# A nanobody against the ATP synthase epsilon chain

The target is the epsilon chain of ATP synthase from Nocardioides. The site is a largely hydrophobic patch of strands, bordered by loops carrying several acidic residues.

Target sequence: MANTMRVALVAADREVWSGEATVVNARTLAGEIGIMANHTPIMSVLAEGQVDVRTVDDGHWVAAIDGGFISVAHNEVSLLCEHAEISHESNYDEAKRLLEEAKARSEAAS

Starting nanobody: QVQLVESGGGMVQPGGSLRLSCAASGFTRRSSITSWVRRAPGKGPEWVSVINSARNQISYADSVEGRFTISRDNAKNTLYLQMNSLKPEDTALYYCARIDTDRNGVTIYWGQGTQVTVSS

The predicted pose of the binder on its target:
Amino acid sequence: MANTMRVALVAADREVWSGEATVVNARTLAGEIGIMANHTPIMSVLAEGQVDVRTVDDGHWVAAIDGGFISVAHNEVSLLCEHAEISHESNYDEAKRLLEEAKARSEAAS
Amino acid sequence: QVQLVESGGGMVQPGGSLRLSCAASGFTRRSSITSWVRRAPGKGPEWVSVINSARNQISYADSVEGRFTISRDNAKNTLYLQMNSLKPEDTALYYCARIDTDRNGVTIYWGQGTQVTVSS
Repeated sequence: MANTMRVALVAADREVWSGEATVVNARTLAGEIGIMANHTPIMSVLAEGQVDVRTVDDGHWVAAIDGGFISVAHNEVSLLCEHAEISHESNYDEAKRLLEEAKARSEAAS
Repeated sequence: QVQLVESGGGMVQPGGSLRLSCAASGFTRRSSITSWVRRAPGKGPEWVSVINSARNQISYADSVEGRFTISRDNAKNTLYLQMNSLKPEDTALYYCARIDTDRNGVTIYWGQGTQVTVSS
């Protein structure tokens, strides 16, 4: 069995992050969800809020998303969002500030 | 005011193909995540496929992967589902769904559905 899974966090404008991870924590409209390697298939709508990812080599990052969709199958996790921002300091307040700035830029461009 | 209208359903024999369309109108937001959902007789809803606005991330349910292809035409505000190698278990009412975000959270808009029936 694999100890890791492939994860992609994708926003409308770019692939925000992809790589190997051991845990993904996120909020769905039905509640909190934790995904580890070899999880059974699931597709669900993500609420706005925090995404927490434990990466290989004991790494960790946090993202803020404005909602979206999670799809899990074949040891892969896809997190689809319109806007998403990662804090390189694993700080949700920073990620949320960046998210608000990205949403403001998108709103002005439209 | 906003509307999602599915079309393209019908009856087909096993092994056949159908192409579903979902026309969106009245929406002021251009960026969205869109999806196909189906409800088979006596069963709850099943997410079939999802595509983001940039069309650079696409996911499928295991049961349809390799047989169905989702696509979207952003200029026409239209979502498509190409269904090949259809099986009797694909028989369902197929809905299109639009997942929008705003300051009030996440909103899902639904169409009325189009029936797909696969039988010999």

All structures and binding effects here are computed predictions, not laboratory measurements. Numbering runs sequentially along each chain rather than following an antibody scheme. Each variant is built on the reference, the best design so far, and every change is in the binder.

## CDR1 and CDR3 on the hydrophobic patch

The first variant combines Ile33Trp in CDR1 with Gly105Asn in CDR3. Ile33 rests against target Gly68, Leu80 and Cys81, while Gly105 grazes target Glu48. The changes seem to hurt predicted binding. Asn105 stays peripheral and Trp33 additionally reaches target Phe69, but binder Val50 and Ile99 lose contact with target Leu80 and Val45, respectively. The bulky indole may displace its neighbours.

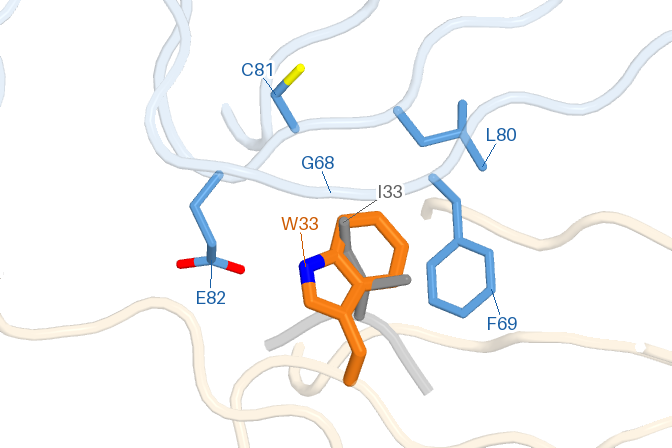
Ile33Trp, with the old side chain gray, the new one orange, and target residues including Gly68, Phe69 and Leu80 blue. The close-ups each come from a single predicted structure, whose polar contacts are dashed; the text counts only contacts that most of the models share.

Ile108Tyr replaces a CDR3 side chain lying against target Val45. Here predicted binding goes down sharply. No reliable binding mode emerges, perhaps because a long, rigid ring fits this spot poorly.

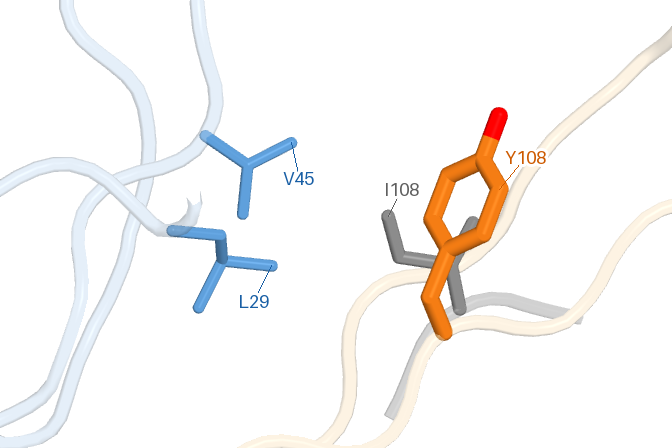
Ile108Tyr beside target Leu29 and Val45.

Ser32Lys in CDR1 and Ile51Leu in CDR2 alter residues that only brush target Glu82 and Leu80, respectively. The predicted affinity trails that of the reference by a wide margin. The binder's placement becomes uncertain, which such faint original contacts do not explain.

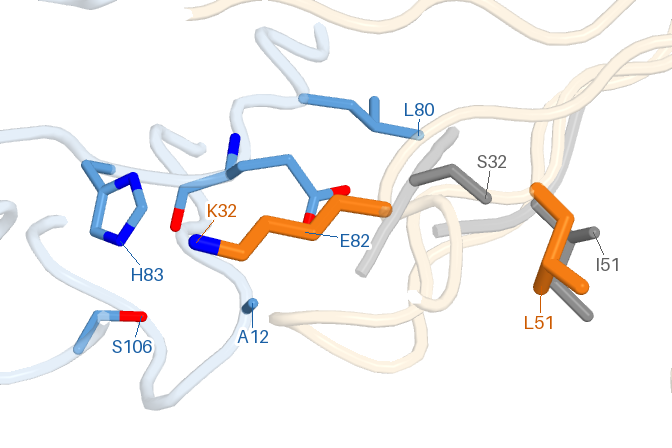
Ser32Lys and Ile51Leu overlaid on the reference pose, near target Leu80 and Glu82.

Ser31Asp and Ile33Glu make CDR1 more acidic. Ser31 skims target Glu82, and Ile33 covers target Gly68, Leu80 and Cys81. With both in place, the binder is predicted to underperform the reference badly. It finds no dependable pose, plausibly because one carboxylate must shed water against a nonpolar surface while the other approaches a like charge.

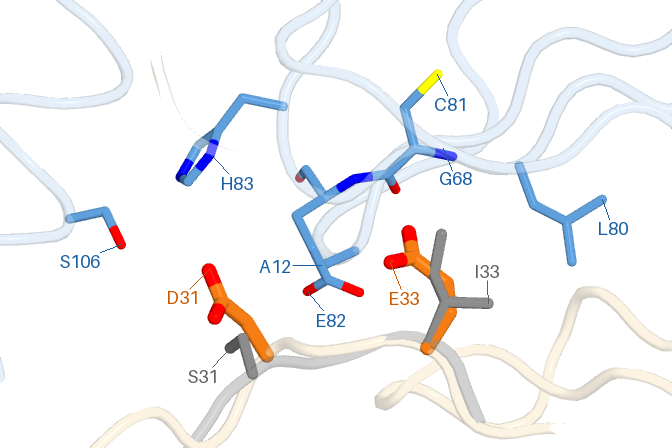
Ser31Asp and Ile33Glu overlaid on the reference pose, near target Leu80, Cys81 and Glu82.

## The glycine loop and its surroundings

Asn56Glu in CDR2 accompanies Thr101His in CDR3. Asn56 lightly touches target Val10 and Ala11, while Thr101 lies against target Asp66 and Gly67, hydrogen bonding to the aspartate. The pair seems to hurt computed binding. The resulting complex is uncertain, and histidine may be a poor substitute for threonine's compact hydroxyl group.

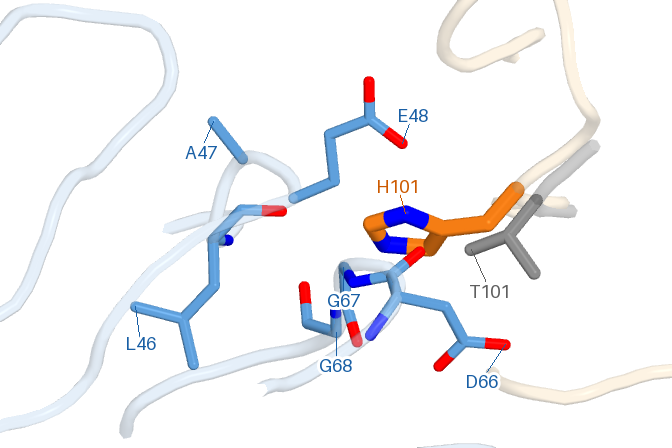
Thr101His overlaid on the reference pose, near target Asp66 and Gly67.

Ile33Pro and Ile51His replace the CDR1 contact with target Gly68, Leu80 and Cys81 and a CDR2 residue just reaching that leucine. Expected binding falls steeply. No convincing pose remains. Proline may distort the backbone, or histidine may disturb the nanobody's own packing.

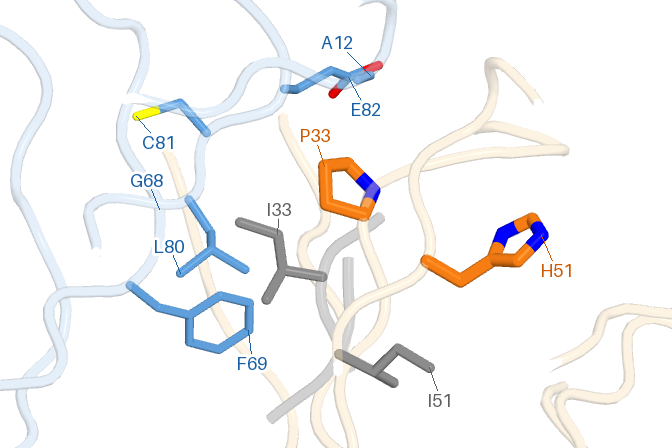
Ile33Pro and Ile51His near target Gly68, Leu80 and Cys81.

Ser59Asp in CDR2 comes with Thr101Phe. Ser59 sits loosely by target Met43, Ser71, Ser78 and Leu80, and Thr101 bonds to target Asp66. The computed affinity trails that of the reference. Without a trustworthy pose, a partly buried charge and the lost hydrogen bond are both possible causes.

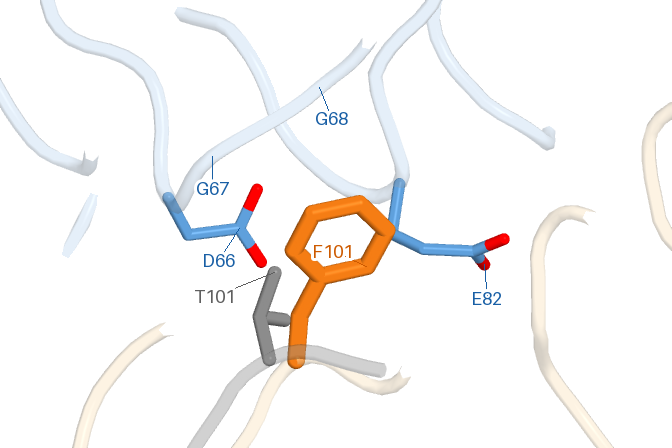
Thr101Phe beside target Asp66, Gly67 and Gly68.

Ser59Thr and Thr101Tyr alter the same loosely placed serine and the same partner of target Asp66. With these in place, the modelled binder underperforms the reference. Thr59 meets target Ser71, and Tyr101 spans target Asp66 to Gly68, bonding to the latter's backbone. However, binder Val50 leaves target Leu80 and binder Ile99 leaves target Phe69, suggesting that the new contacts cost central packing.

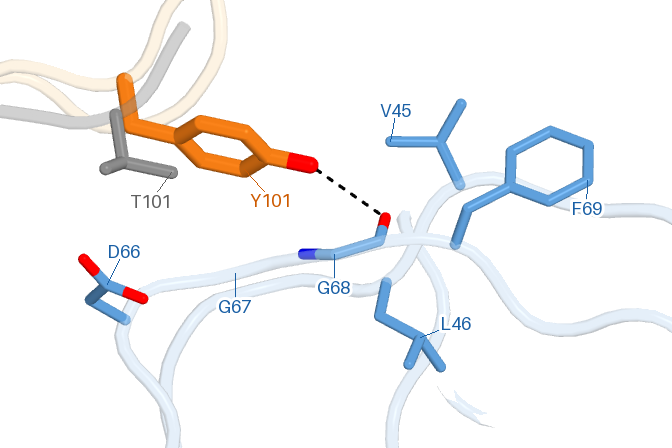
Thr101Tyr beside target Asp66, Gly67, Gly68 and Phe69.

Ser53Ala alters a CDR2 residue hydrogen bonded to target Glu82, and Ile99Pro a CDR3 residue resting on target Val45 and Phe69. Together they seem to hurt predicted binding greatly. The binder has no clear placement, which could reflect the missing hydroxyl, reduced packing or a constrained CDR3 backbone.

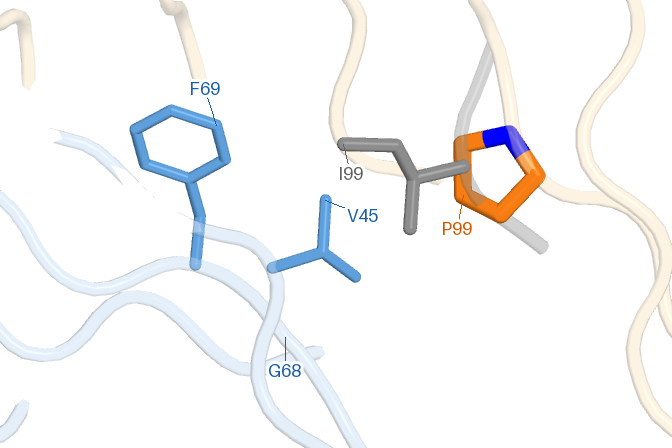
Ile99Pro overlaid on the reference pose, near target Val45 and Phe69.

## The two ends of the patch

Ala54Ser in CDR2 and Ile108Leu in CDR3 change the contacts with target Ala12 and Val45, respectively. Predicted binding goes down. The pose is unreliable, so added polarity at 54 and altered branching at 108 are only tentative explanations.

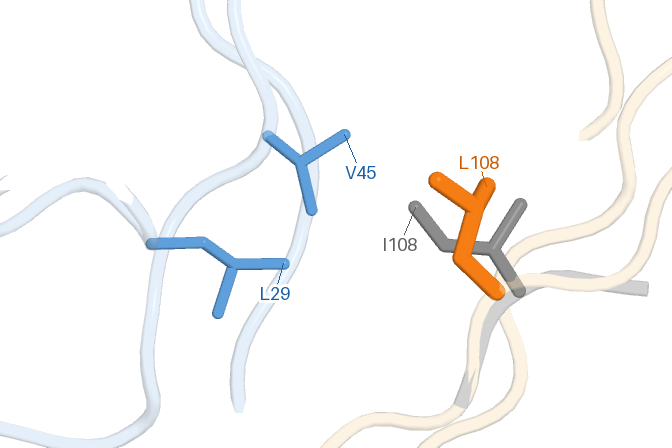
Ile108Leu beside target Leu29 and Val45.

Ala54Pro and Gln57Phe both lie in CDR2. Ala54 touches target Ala12, while Gln57 lies on target Val10 and Leu80 and hydrogen bonds to target Ser78. The predicted affinity exceeds that of the reference, and this variant takes its place. Pro54 keeps the alanine contact, Phe57 covers target Ser78 and Leu80, and binder Arg103 gains a salt bridge to target Glu107. Proline may stiffen the loop while the ring buries nonpolar surface, but their contributions cannot be separated.

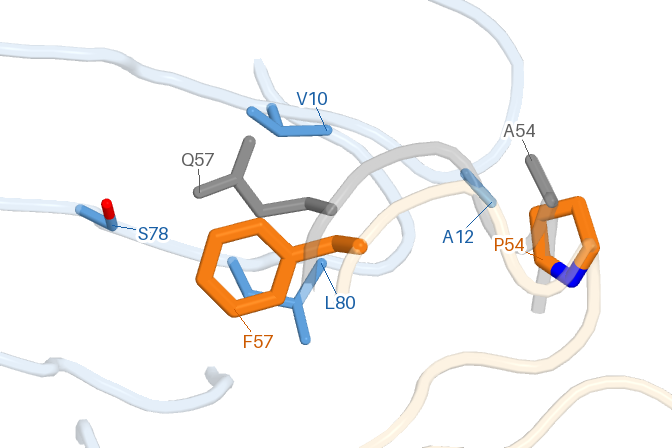
Ala54Pro and Gln57Phe near target Val10, Ala12, Ser78 and Leu80.

Ile33Phe enlarges the CDR1 residue now touching target Gly68 and Leu80. With it in place, the binder is expected to underperform the reference by far. The ring adds target Cys81, the hydrogen bond to target Glu82 shifts from binder Ser31 to Ser32, and binder Ile108 loses target Val45. As with tryptophan, extra bulk may unseat other contacts.

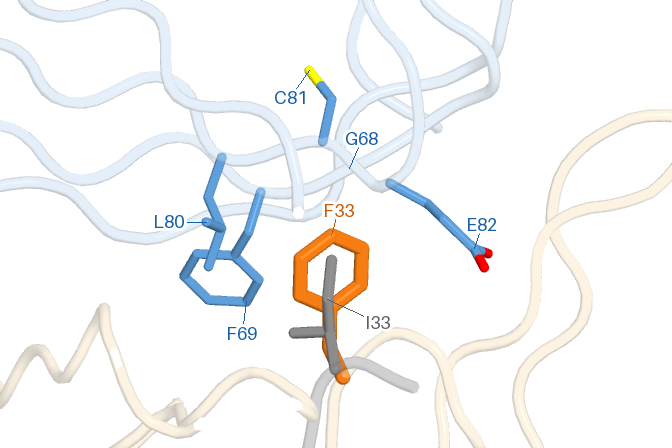
Ile33Phe beside target Gly68, Leu80 and Cys81.

Ser31Pro comes with Ile108Val. In this reference, Ser31 bonds to target Glu82 and Ile108 touches target Leu29 and Val45. The changes seem to hurt computed binding severely. No credible pose emerges, possibly because proline cannot make that bond and valine has less reach.

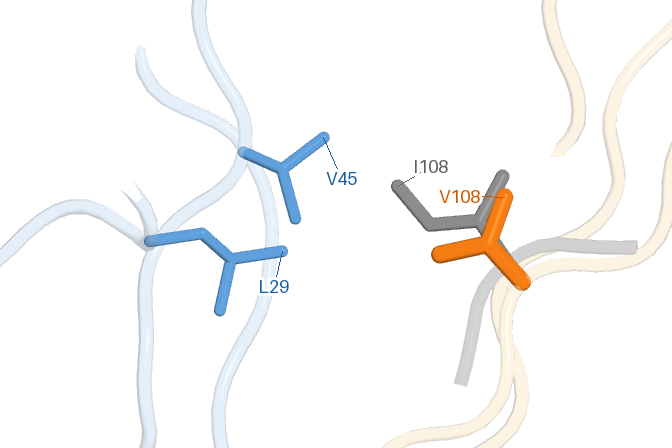
Ile108Val overlaid on the reference pose, near target Leu29 and Val45.

## CDR2 across the strands

Phe57Arg replaces the ring over target Ser78 and Leu80. Predicted binding stays about the same, and the reference keeps Phe57. Arg57 lies along target Val10 and Leu80 and forms a salt bridge with target Glu15. That gain may be offset as binder Asn52 loses target Leu80 and CDR3 loses packing against target Leu29.

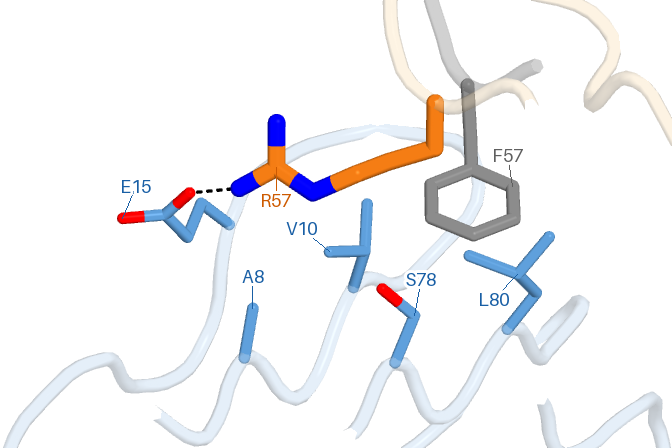
Phe57Arg near target Val10, Glu15 and Leu80.

Phe57Ile replaces the same ring, while Asp102Thr alters a CDR3 residue grazing target Glu48. The expected affinity trails far behind that of the reference. Ile57 touches target Val10 and Leu80, Thr102 remains peripheral, and binder Arg103 loses its salt bridge. These differences do not clearly explain so large a drop.

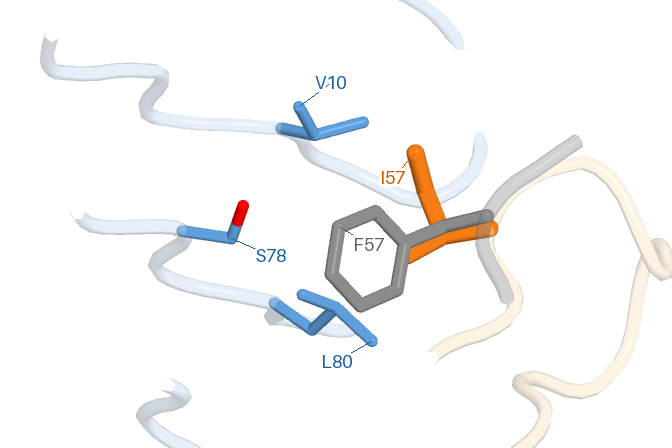
Phe57Ile near target Val10, Ser78 and Leu80.

Ser59Ile replaces a serine now hydrogen bonded to target Ser71. With it in place, the binder is predicted to outperform the reference, so the change is carried forward. Ile59 nestles against target Met43, Phe69 and Ser71, and binder Phe57 reaches target Val10. Better nonpolar filling apparently outweighs losing the hydrogen bond, the Arg103 salt bridge and binder Ile99's contact with target Phe69.

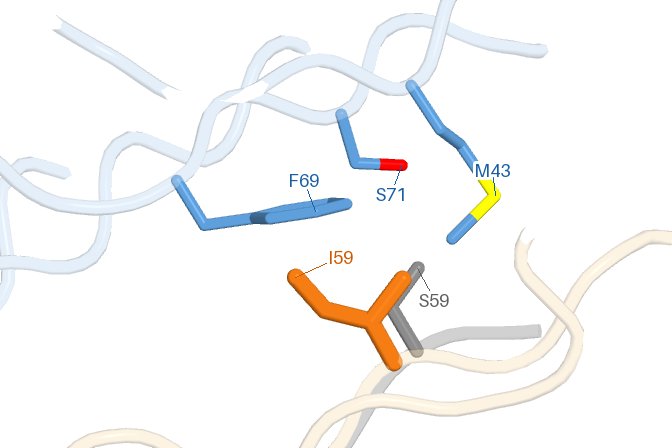
Ser59Ile beside target Met43, Phe69 and Ser71.

Arg29Lys in CDR1 accompanies Asn52Leu in CDR2. Arg29 has no lasting target contact, while Asn52 touches target Leu80. The changes seem to help predicted binding, and both are kept. Leu52 spreads across target Val10, Ala11, Ala12 and Leu80, although binder Ile33 leaves that leucine. Binder Arg55 also meets target Asp13. Since Lys29 still makes no steady contact, broader hydrophobic packing is a plausible reason, though neither change is tested alone.

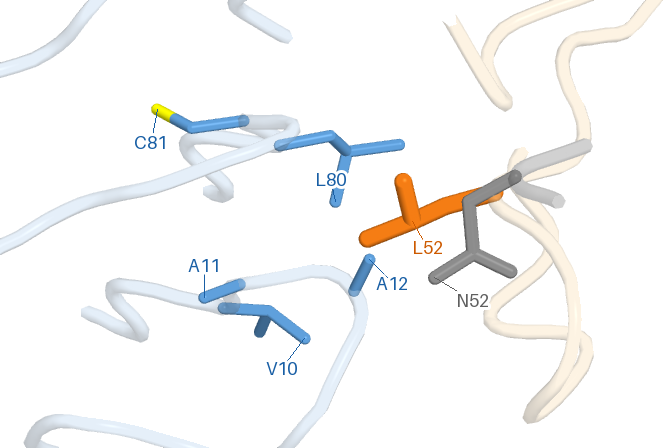
Asn52Leu beside target Val10, Ala11, Ala12 and Leu80.

## The whole interface

The best design carries Arg29Lys, Asn52Leu, Ala54Pro, Gln57Phe and Ser59Ile, and is predicted to bind far better than the start.

Final sequence: QVQLVESGGGMVQPGGSLRLSCAASGFTKRSSITSWVRRAPGKGPEWVSVILSPRNFIIYADSVEGRFTISRDNAKNTLYLQMNSLKPEDTALYYCARIDTDRNGVTIYWGQGTQVTVSS

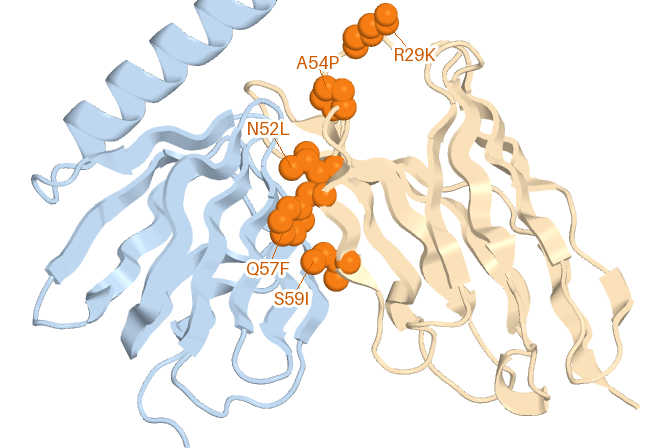
The final complex, with the target pale blue, the binder pale orange and the changed side chains as orange spheres.

The predictions favor a hydrophobic CDR2 face over the target's strands: leucine at 52, proline at 54, phenylalanine at 57 and isoleucine at 59. Only the gain at 59 is isolated, and arginine serves about equally well at 57. Binder Trp47, Val50 and Ile99 complete the nonpolar cover over target Met43, Val45 and Phe69.

They also favor keeping isoleucine at binder positions 33 and 108, and a compact threonine at 101 against the glycine loop. The clearest thing to avoid is an aromatic ring at 33 or 108. Paired changes argue, less directly, against rings at 101, acids at 33 or 59, and proline at 31, 33 or 99. In these models, the target prefers side chains that fill available nonpolar space without crowding the rest of the interface.